Q: How can a nanobody fit a site that mixes tryptophans and methionines with charged side chains and exposed backbone? It has to cover the greasy surfaces without leaving buried polar groups unpartnered. The target is the bacterial enzyme leucyl/phenylalanyl-tRNA--protein transferase.

The target sequence: MIPWLAEHTPFPPVASARQEPNGLLAAGGSLTPERLLSAYRRGIFPWFSPGEPLLWWSPDPRMVLIPGEFKLSGSLAKVLRSSAFELRIDSAFEQVMKECAAPRGDQPGTWISDEMIAAYVELHRLGHAHSIESWQNGKLAGGLYGVAIGRMFYGESMFSRVSNASKIALHHLCQQPYDLIDCQMHTPHLASLGARLLPRDQFIASVSELTRINSTLAP

The starting nanobody: EVQVVESGGGLVQPGGSLRLSCAASGFSLGNYRSRIAWYRQAPGNQHERVAIISVLGFAKYRDSVKGRFTISRDNAKNTGYLQMNSLKSEDTAVYYCATLGLSPEGMGAVEDYWGQGTQVTVSS

Here is the predicted structure of the unmutated complex.
């Protein structure tokens, strides 16, 4: 049984997260900016479907991408040289978030609650959440969004409407001043791009160090 | 290869019961973004959702099936179920399992997976 959090109840230790489902830690609480940032600093993130209670997760192991380890394939390098995409940052955050949650195929509805959308749009307004966007012919072709604290970027989701659009956005994210990108869980696709697994305790140690770094650096 | 396969349909008399199964392969139903839904489509009608269940077992039902149908999941077997009791002629339809799972793209991307459907016929 997982704890139900009141508004100000501290998160339990991440080691108490369930193995099945992987990473389930707690329920309840709130999606205030302060609560969300506190969660991210501890390697915890929210996810719940519309109609579910608010749920908090810290999977073990954690998939991460170190920017310098990004594997740029020959075919992706050709796409970059072709200038097929225009990269933008933070020009369409809410649109990116909604595209990531948009239904695929015939199913109506969305994968994300309006409550979560409102919470992350507020984090974006406050300067804590960001989008990296691939544009083609003036249209949003793909992108990703996440939360940034210090030198950490916590990837939340990504989408692609045009081949390679999300990979190009992810490559551009690796050019930003972050030392570690949280990719949540393993996929063969992310592994082919150079991402790798960390045991959760090593992930949390890195998070603790990287979130203490002042993130106001300008190039 | 990602695949969703329904089974357990058939012919049953009014008042009877059937249990539908939804077996997933190529992805895990036990991940934090997982949900399982059952839809049905009768001839001449649109698809309608009959039940949906989250990874934690929070279930919602269409009003017309409440108290008669029970959705469940067994994450260890990567399988969802729809227990259908007190079946009525209006429950006759092709039943589809639809799952939400993590996309192979990663980083929280999601994708829907649908089965081919299983016929349920309630006839006297």
């Amino acid at each position: 049984m997982i704890p139900w959090l009141a508004e100000h109840t501290p998160f339990p230790p991440v080691a108490s997260a369930r193995q099945e489902p992987n990473g389930l830690l707690a329920a309840g609480g709130s999606l205030t900016p302060e609560r969300l940032l506190s969660a991210y600093r501890r390697g915890i993130f929210p996810w719940f479907s519309p109609g579910e209670p608010l749920l908090w997760w810290s999977p073990d192991p954690r998939m991460v991408l170190i920017p310098g380890e990004f594997k740029l394939s020959g075919s992706l390098a050709k796409v970059l040289r072709s200038s097929a995409f225009e990269l933008r940052i933070d020009s369409a955050f809410e649109q990116v978030m909604k595209e990531c949650a948009a239904p695929r195929g015939d199913q109506p509805g969305t994968w994300i609650s309006d409550e979560m959308i409102a919470a992350y749009v507020e984090l974006h307004r406050l300067g804590h959440a960001h989008s990296i966007e691939s544009w083609q012919n003036g249209k949003l072709a793909g992108g990703l969004y996440g939360v940034a604290i210090g030198r950490m970027f916590y990837g939340e989701s990504m989408f692609s409407r045009v081949s390679n659009a999300s990979k190009i956005a992810l490559h551009h994210l690796c050019q930003q001043p972050y030392d570690l990108i949280d990719c949540q869980m393993h996929t063969p696709h992310l592994a082919s791009l150079g991402a790798r697994l960390l045991p959760r305790d090593q992930f949390i140690a890195s998070v603790s160090e990287l979130t203490r770094i002042n993130s106001t650096l300008a190039p | 290869e990602v695949q969703v396969v329904e089974s357990g349909g058939g012919l049953v008399q009014p008042g009877g019961s059937l249990r539908l199964s939804c077996a997933a392969s190529g992805f895990s139903l036990g991940n934090y973004r997982s949900r399982i839904a059952w839809y049905r489509q009768a001839p001449g009608n649109q698809h309608e959702r009959v039940a949906i269940i989250s990874v934690l077992g929070f279930a919602k039902y269409r009003d017309s099936v409440k108290g008669r149908f029970t959705i469940s999941r067994d994450n260890a077997k990567n399988t969802g179920y729809l227990q259908m009791n007190s079946l009525k002629s209006e429950d006759t339809a092709v039943y589809y399992c639809a799952t939400l799972g993590l996309s192979p793209e990663g980083m929280g991307a999601v994708e829907d997976y649908w089965g081919q459907g299983t016929q349920v016929t309630v006839s006297s």

A: We can compare each variant with the reference, meaning the best design so far. The structures come from modelling and the binding effects are calculated from them, so neither is measured. Numbering runs sequentially along each chain and follows no antibody scheme.

Q: What does p.Pro104Tyr, in the binder's CDR3, do?

A: Computed binding goes down. The proline only grazes target Thr187 and His189, and with tyrosine the binder cannot be placed reliably. Proline may matter more for shaping the loop than for touching the target. The starting design remains the reference.

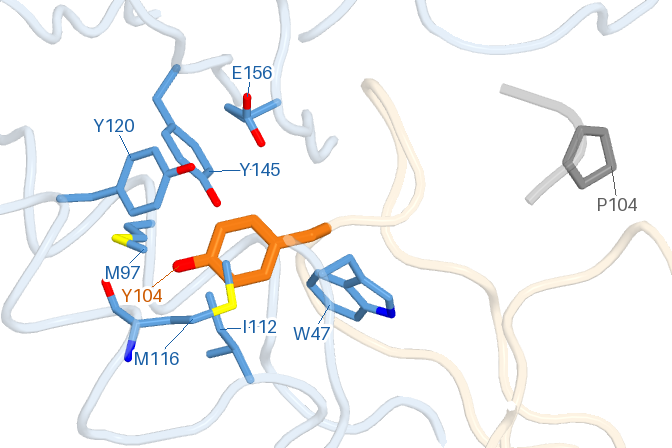
The p.Pro104Tyr variant is laid onto the reference pose, with the old side chain gray, the new one orange, and target residues including Trp47, Tyr145 and Glu156 blue. Only one of the repeated predictions is pictured each time, with dashes for its possible hydrogen bonds; the text follows the consensus of the predictions, so the two can differ.

Q: And p.Asp112Met, further along CDR3?

A: It is predicted to be tolerated, with no clear gain, so aspartate stays. Both side chains rest against target Trp111. Binder Met107 moves its backbone hydrogen bond from target Ser157 to Met158, while binder Arg35 and Ser54 lose their packing against target Trp111 and Glu52, respectively. The charge seems dispensable here.

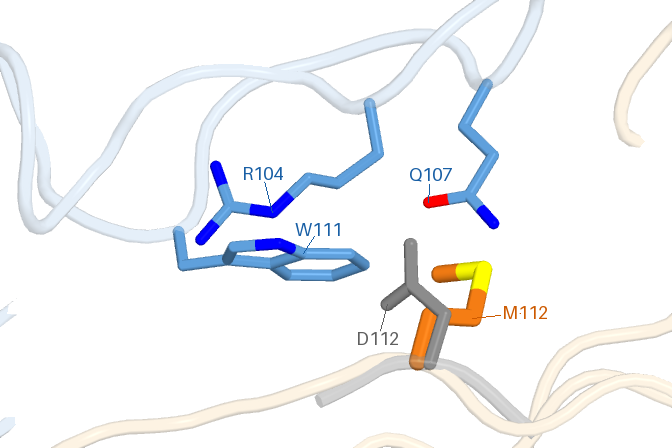
The change p.Asp112Met is shown with target Arg104, Gln107 and Trp111.

Q: What about p.Asp112Leu at the same position?

A: Computed binding is about level, and the reference stands. Leucine lies against target Gln107 instead of Trp111, which binder Ile52 now reaches. Among other adjustments, binder Glu105 trades its hydrogen bond to target Ser166 for one from its backbone to target His189. The gains and losses may cancel.

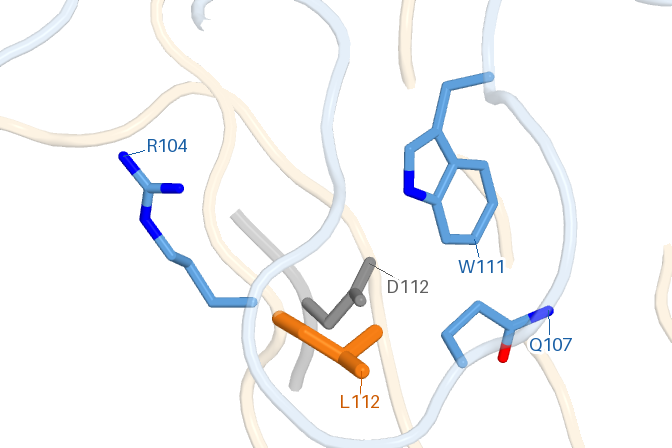
Target Arg104, Gln107 and Trp111 appear alongside p.Asp112Leu.

Q: How does p.Phe58Leu, in CDR2, fare?

A: This variant is predicted to bind more tightly and becomes the reference. Phenylalanine sits against target Pro53, which the smaller leucine hardly reaches. Binder Leu56 also loses contact with target Leu24, and binder Lys60 with target Gly51. These losses do not explain the improvement.

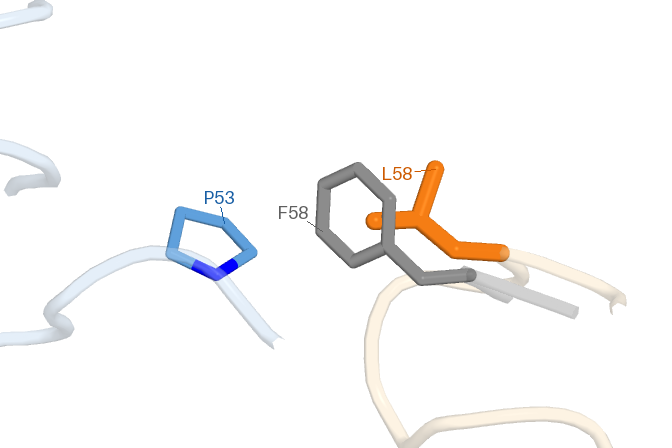
The change p.Phe58Leu is drawn with target Pro53.

Q: What happens with p.Leu100Met in CDR3?

A: The predicted effect is neutral, and leucine is kept. Either residue lies against target Trp111, suggesting that this ring is served equally well by a branched or an unbranched hydrophobic partner of similar size.

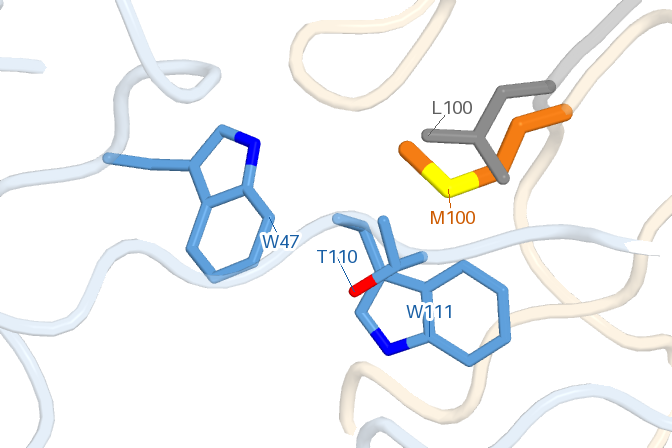
The change p.Leu100Met is shown with target Trp47, Thr110 and Trp111.

Q: And p.Arg33Ile, in CDR1?

A: The calculation disfavors it, so arginine stays. Arginine both lies against target Trp47 and hydrogen-bonds to the backbone of target Glu156. Isoleucine touches target Trp47, Trp57 and Met185, but its side chain cannot form that bond. The binder shifts, and its Tyr32 leaves target Phe45, Trp47 and Trp57 to hydrogen-bond with target His186. Arginine's polar tip probably helps hold the loop in place.

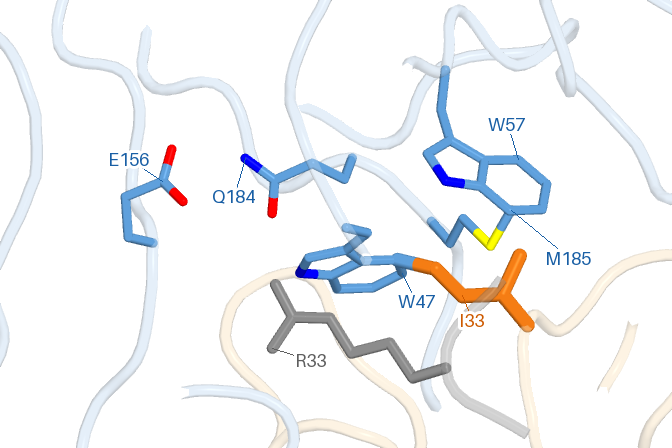
The change p.Arg33Ile appears with target Trp47, Trp57, Glu156 and Met185.

Q: What does p.Val55Asp do in CDR2?

A: It is predicted to be severely damaging and is dropped. Valine nestles against target Pro21 and Trp57, whereas the aspartate variant has no dependable placement. A likely reason is the cost of stripping water from a carboxylate beside largely nonpolar rings.

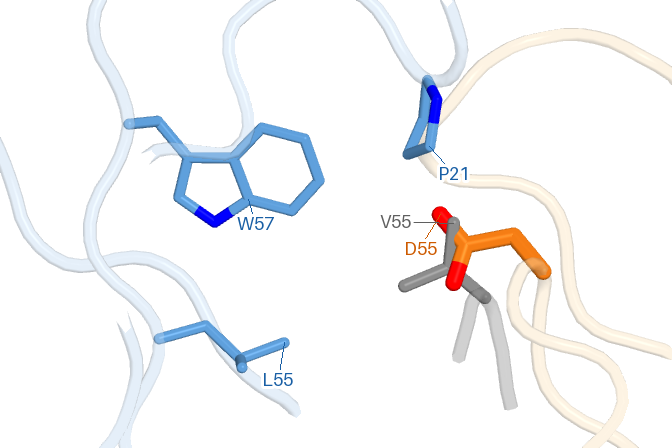
Target Pro21, Leu55 and Trp57 are drawn around p.Val55Asp.

Q: Suppose p.Tyr32His in CDR1 comes together with p.Val55Trp in CDR2?

A: Computed binding falls sharply, and neither is kept. In the reference, Tyr32 contacts target Phe45, Trp47, Trp57 and Met185 and hydrogen-bonds to target Gln184, while binder Val55 shares that same Trp57. The variant's binding geometry is uncertain. Histidine may cover the aromatic patch poorly, or tryptophan may crowd it, but their effects cannot be separated.

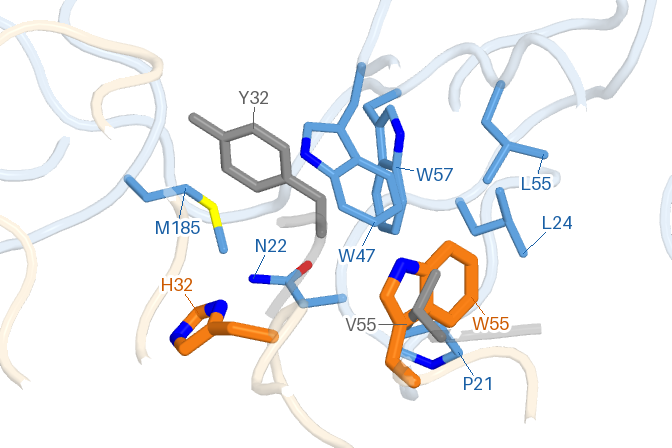
The changes p.Tyr32His and p.Val55Trp are shown with target Pro21, Trp47, Trp57 and Met185.

Q: How about p.Leu102His in CDR3?

A: The predicted effect is negative, so leucine remains. It contacts target Met185, whereas histidine meets target Trp47 and Trp111 in a shifted pose. A backbone hydrogen bond forms between binder Gly30 and target Asn22, but the one between binder Met107 and target Ser157 disappears. The more polar ring may seat the loop less well.

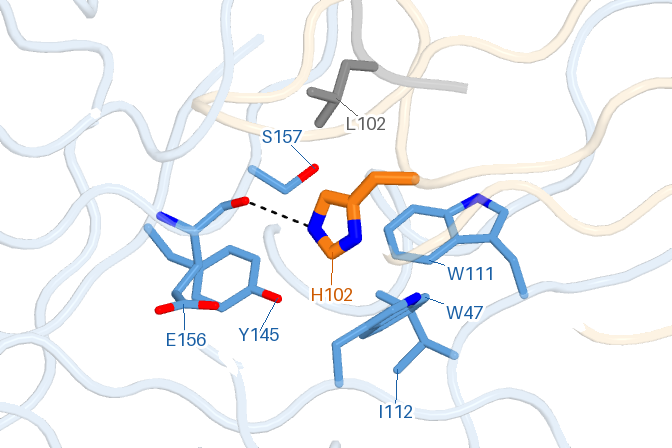
The change p.Leu102His is shown near target Trp47, Trp111 and Glu156, with the old binder laid onto the new pose.

Q: What follows from p.Glu105Gly, in the same loop?

A: The variant is predicted to bind far more weakly and is set aside. Glutamate hydrogen-bonds to target Ser166, and with glycine no convincing arrangement emerges. Removing the side chain plausibly both releases a polar anchor and loosens the loop.

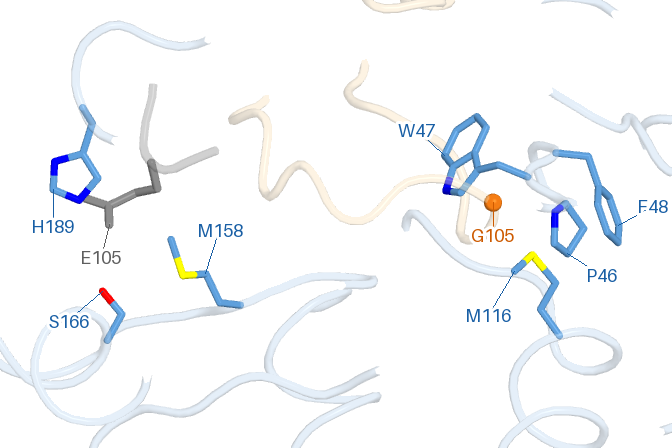
The p.Glu105Gly variant is laid onto the reference pose, with target residues including Met158, Ser166 and His189.

Q: And p.Leu56Val, in CDR2?

A: Computed binding goes up, and Val56 joins Leu58 in the reference. Valine keeps leucine's contact with target Leu55, while binder Tyr32 gains packing against target Gln184. The shorter side chain may let the neighboring loop settle more closely.

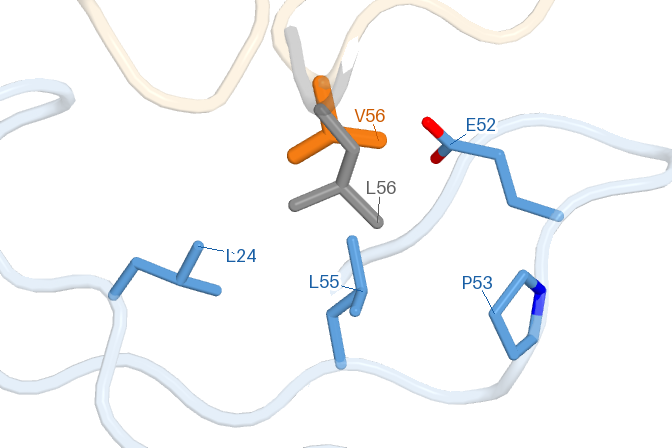
The change p.Leu56Val appears with target Leu24, Glu52, Pro53 and Leu55.

Q: What is the effect of p.Gly108Tyr in CDR3?

A: It is disfavored by the calculation, and glycine stays. The backbone hydrogen bond to target Ser157 survives. Tyrosine also presses against target Gly155, Glu156, Ser157, Cys183 and Gln184, hydrogen-bonding to the backbones of Gly155 and Cys183. However, binder Met107 loses target Leu144 and Cys183, and binder Pro104 loses its backbone bond to target Thr187. The ring seems to win its contacts at its neighbors' expense.

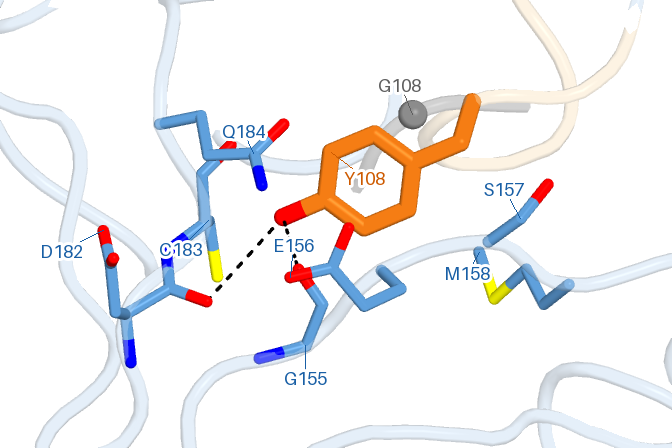
The change p.Gly108Tyr is drawn with target Gly155, Ser157, Cys183 and Gln184.

Q: What about pairing p.Gly30Arg in CDR1 with p.Asp112Pro in CDR3?

A: Weaker binding is predicted, so the reference holds. Both original residues only skim the target. Arginine adds a salt bridge to target Glu20, and proline meets target Arg104 and Gln107. Yet binder Val55 loses target Pro21, and binder Met107 loses target Cys183. Either change could restrict its loop's backbone, and neither can be blamed alone.

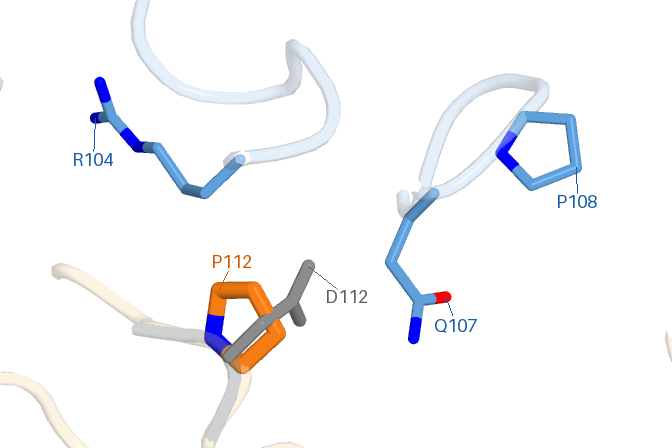
The change p.Asp112Pro is shown with target Arg104, Gln107 and Pro108.

Q: And p.Asn31Tyr in CDR1 with p.Ser54Thr in CDR2?

A: The pair is predicted to be advantageous, and both enter the reference. Asparagine has no consistent partner, while tyrosine covers target Met185, which binder Tyr32 gives up. Threonine preserves serine's hydrogen bond and packing with target Glu52. Binder Arg33 gains a salt bridge to target Glu156, and binder Leu102 reaches target Thr187. Aromatic rings pair well with methionine, but the credit belongs to the changes jointly.

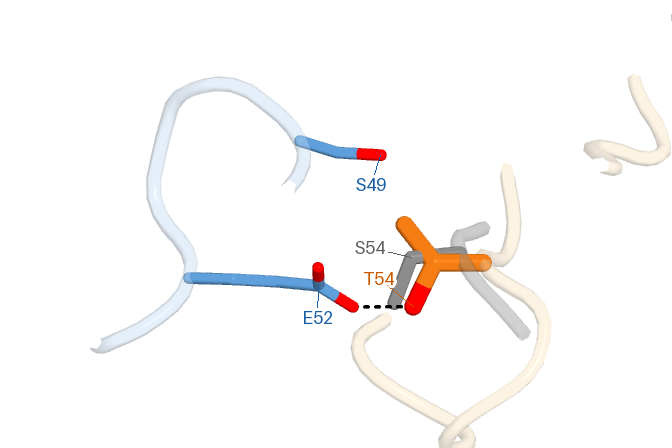
Target Ser49 and Glu52 are drawn beside p.Ser54Thr.

Q: How do p.Glu105Lys and p.Asp112Ser fare together in CDR3?

A: The predicted effect is strongly negative, and both are discarded. Glutamate's bond to target Ser166 is gone. Lysine instead lies among target Phe45, Trp47 and Trp111, with a hydrogen bond to the target's Pro46 backbone and a salt bridge to its Glu156. Serine retains aspartate's hydrogen bond to target Gln107 but not its packing, and binder Tyr32 loses packing against target Gln184. The earlier single changes point toward losing Glu105 as the main cost, though this pair cannot establish that.

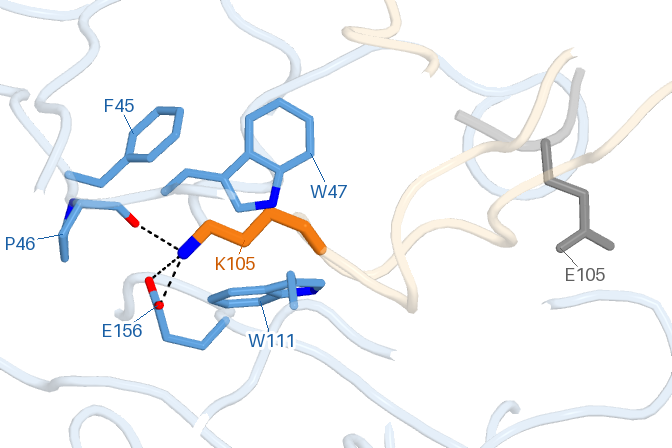
The change p.Glu105Lys is shown with target Phe45, Trp47, Trp111 and Glu156, the old binder laid onto the new pose.

Q: Which design comes out best overall?

A: The one carrying p.Asn31Tyr, p.Ser54Thr, p.Leu56Val and p.Phe58Leu. Its computed binding is far better than the starting design's, with moderate confidence in the modelled interface.

Its sequence: EVQVVESGGGLVQPGGSLRLSCAASGFSLGYYRSRIAWYRQAPGNQHERVAIITVVGLAKYRDSVKGRFTISRDNAKNTGYLQMNSLKSEDTAVYYCATLGLSPEGMGAVEDYWGQGTQVTVSS

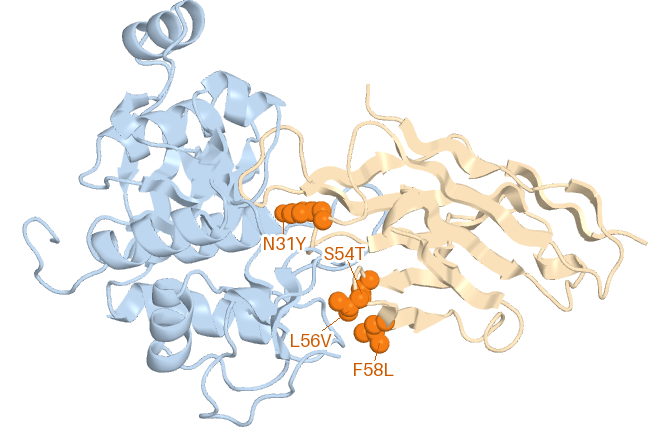
The whole complex shows the target in pale blue and the binder in pale orange, with side chains that differ from the start as orange spheres.

Q: So what does this target want from a binder?

A: In CDR1, the predictions favor Arg33, which combines contact with target Trp47 and Trp111 with polar bonds to target Glu156. Beside it, the favored design has Tyr32 on the target's aromatic patch and Tyr31 on target Met185, though neither is varied alone. In CDR2, they favor modestly sized aliphatic residues at 55, 56 and 58, with a hydroxyl at 54 facing target Glu52.

In CDR3, they favor keeping Leu102, Pro104, Gly108 and the bond from Glu105 to target Ser166, with binder Met107 seated against target Leu144, Met158 and Cys183. Binder position 100 accepts methionine, and 112 accepts methionine or leucine.

They argue against aspartate at binder position 55, isoleucine at 33, histidine at 102, tyrosine at 104 or 108, and removing the glutamate at 105. They also suggest avoiding new contacts that come at the price of dislodging binder Tyr32 or Met107.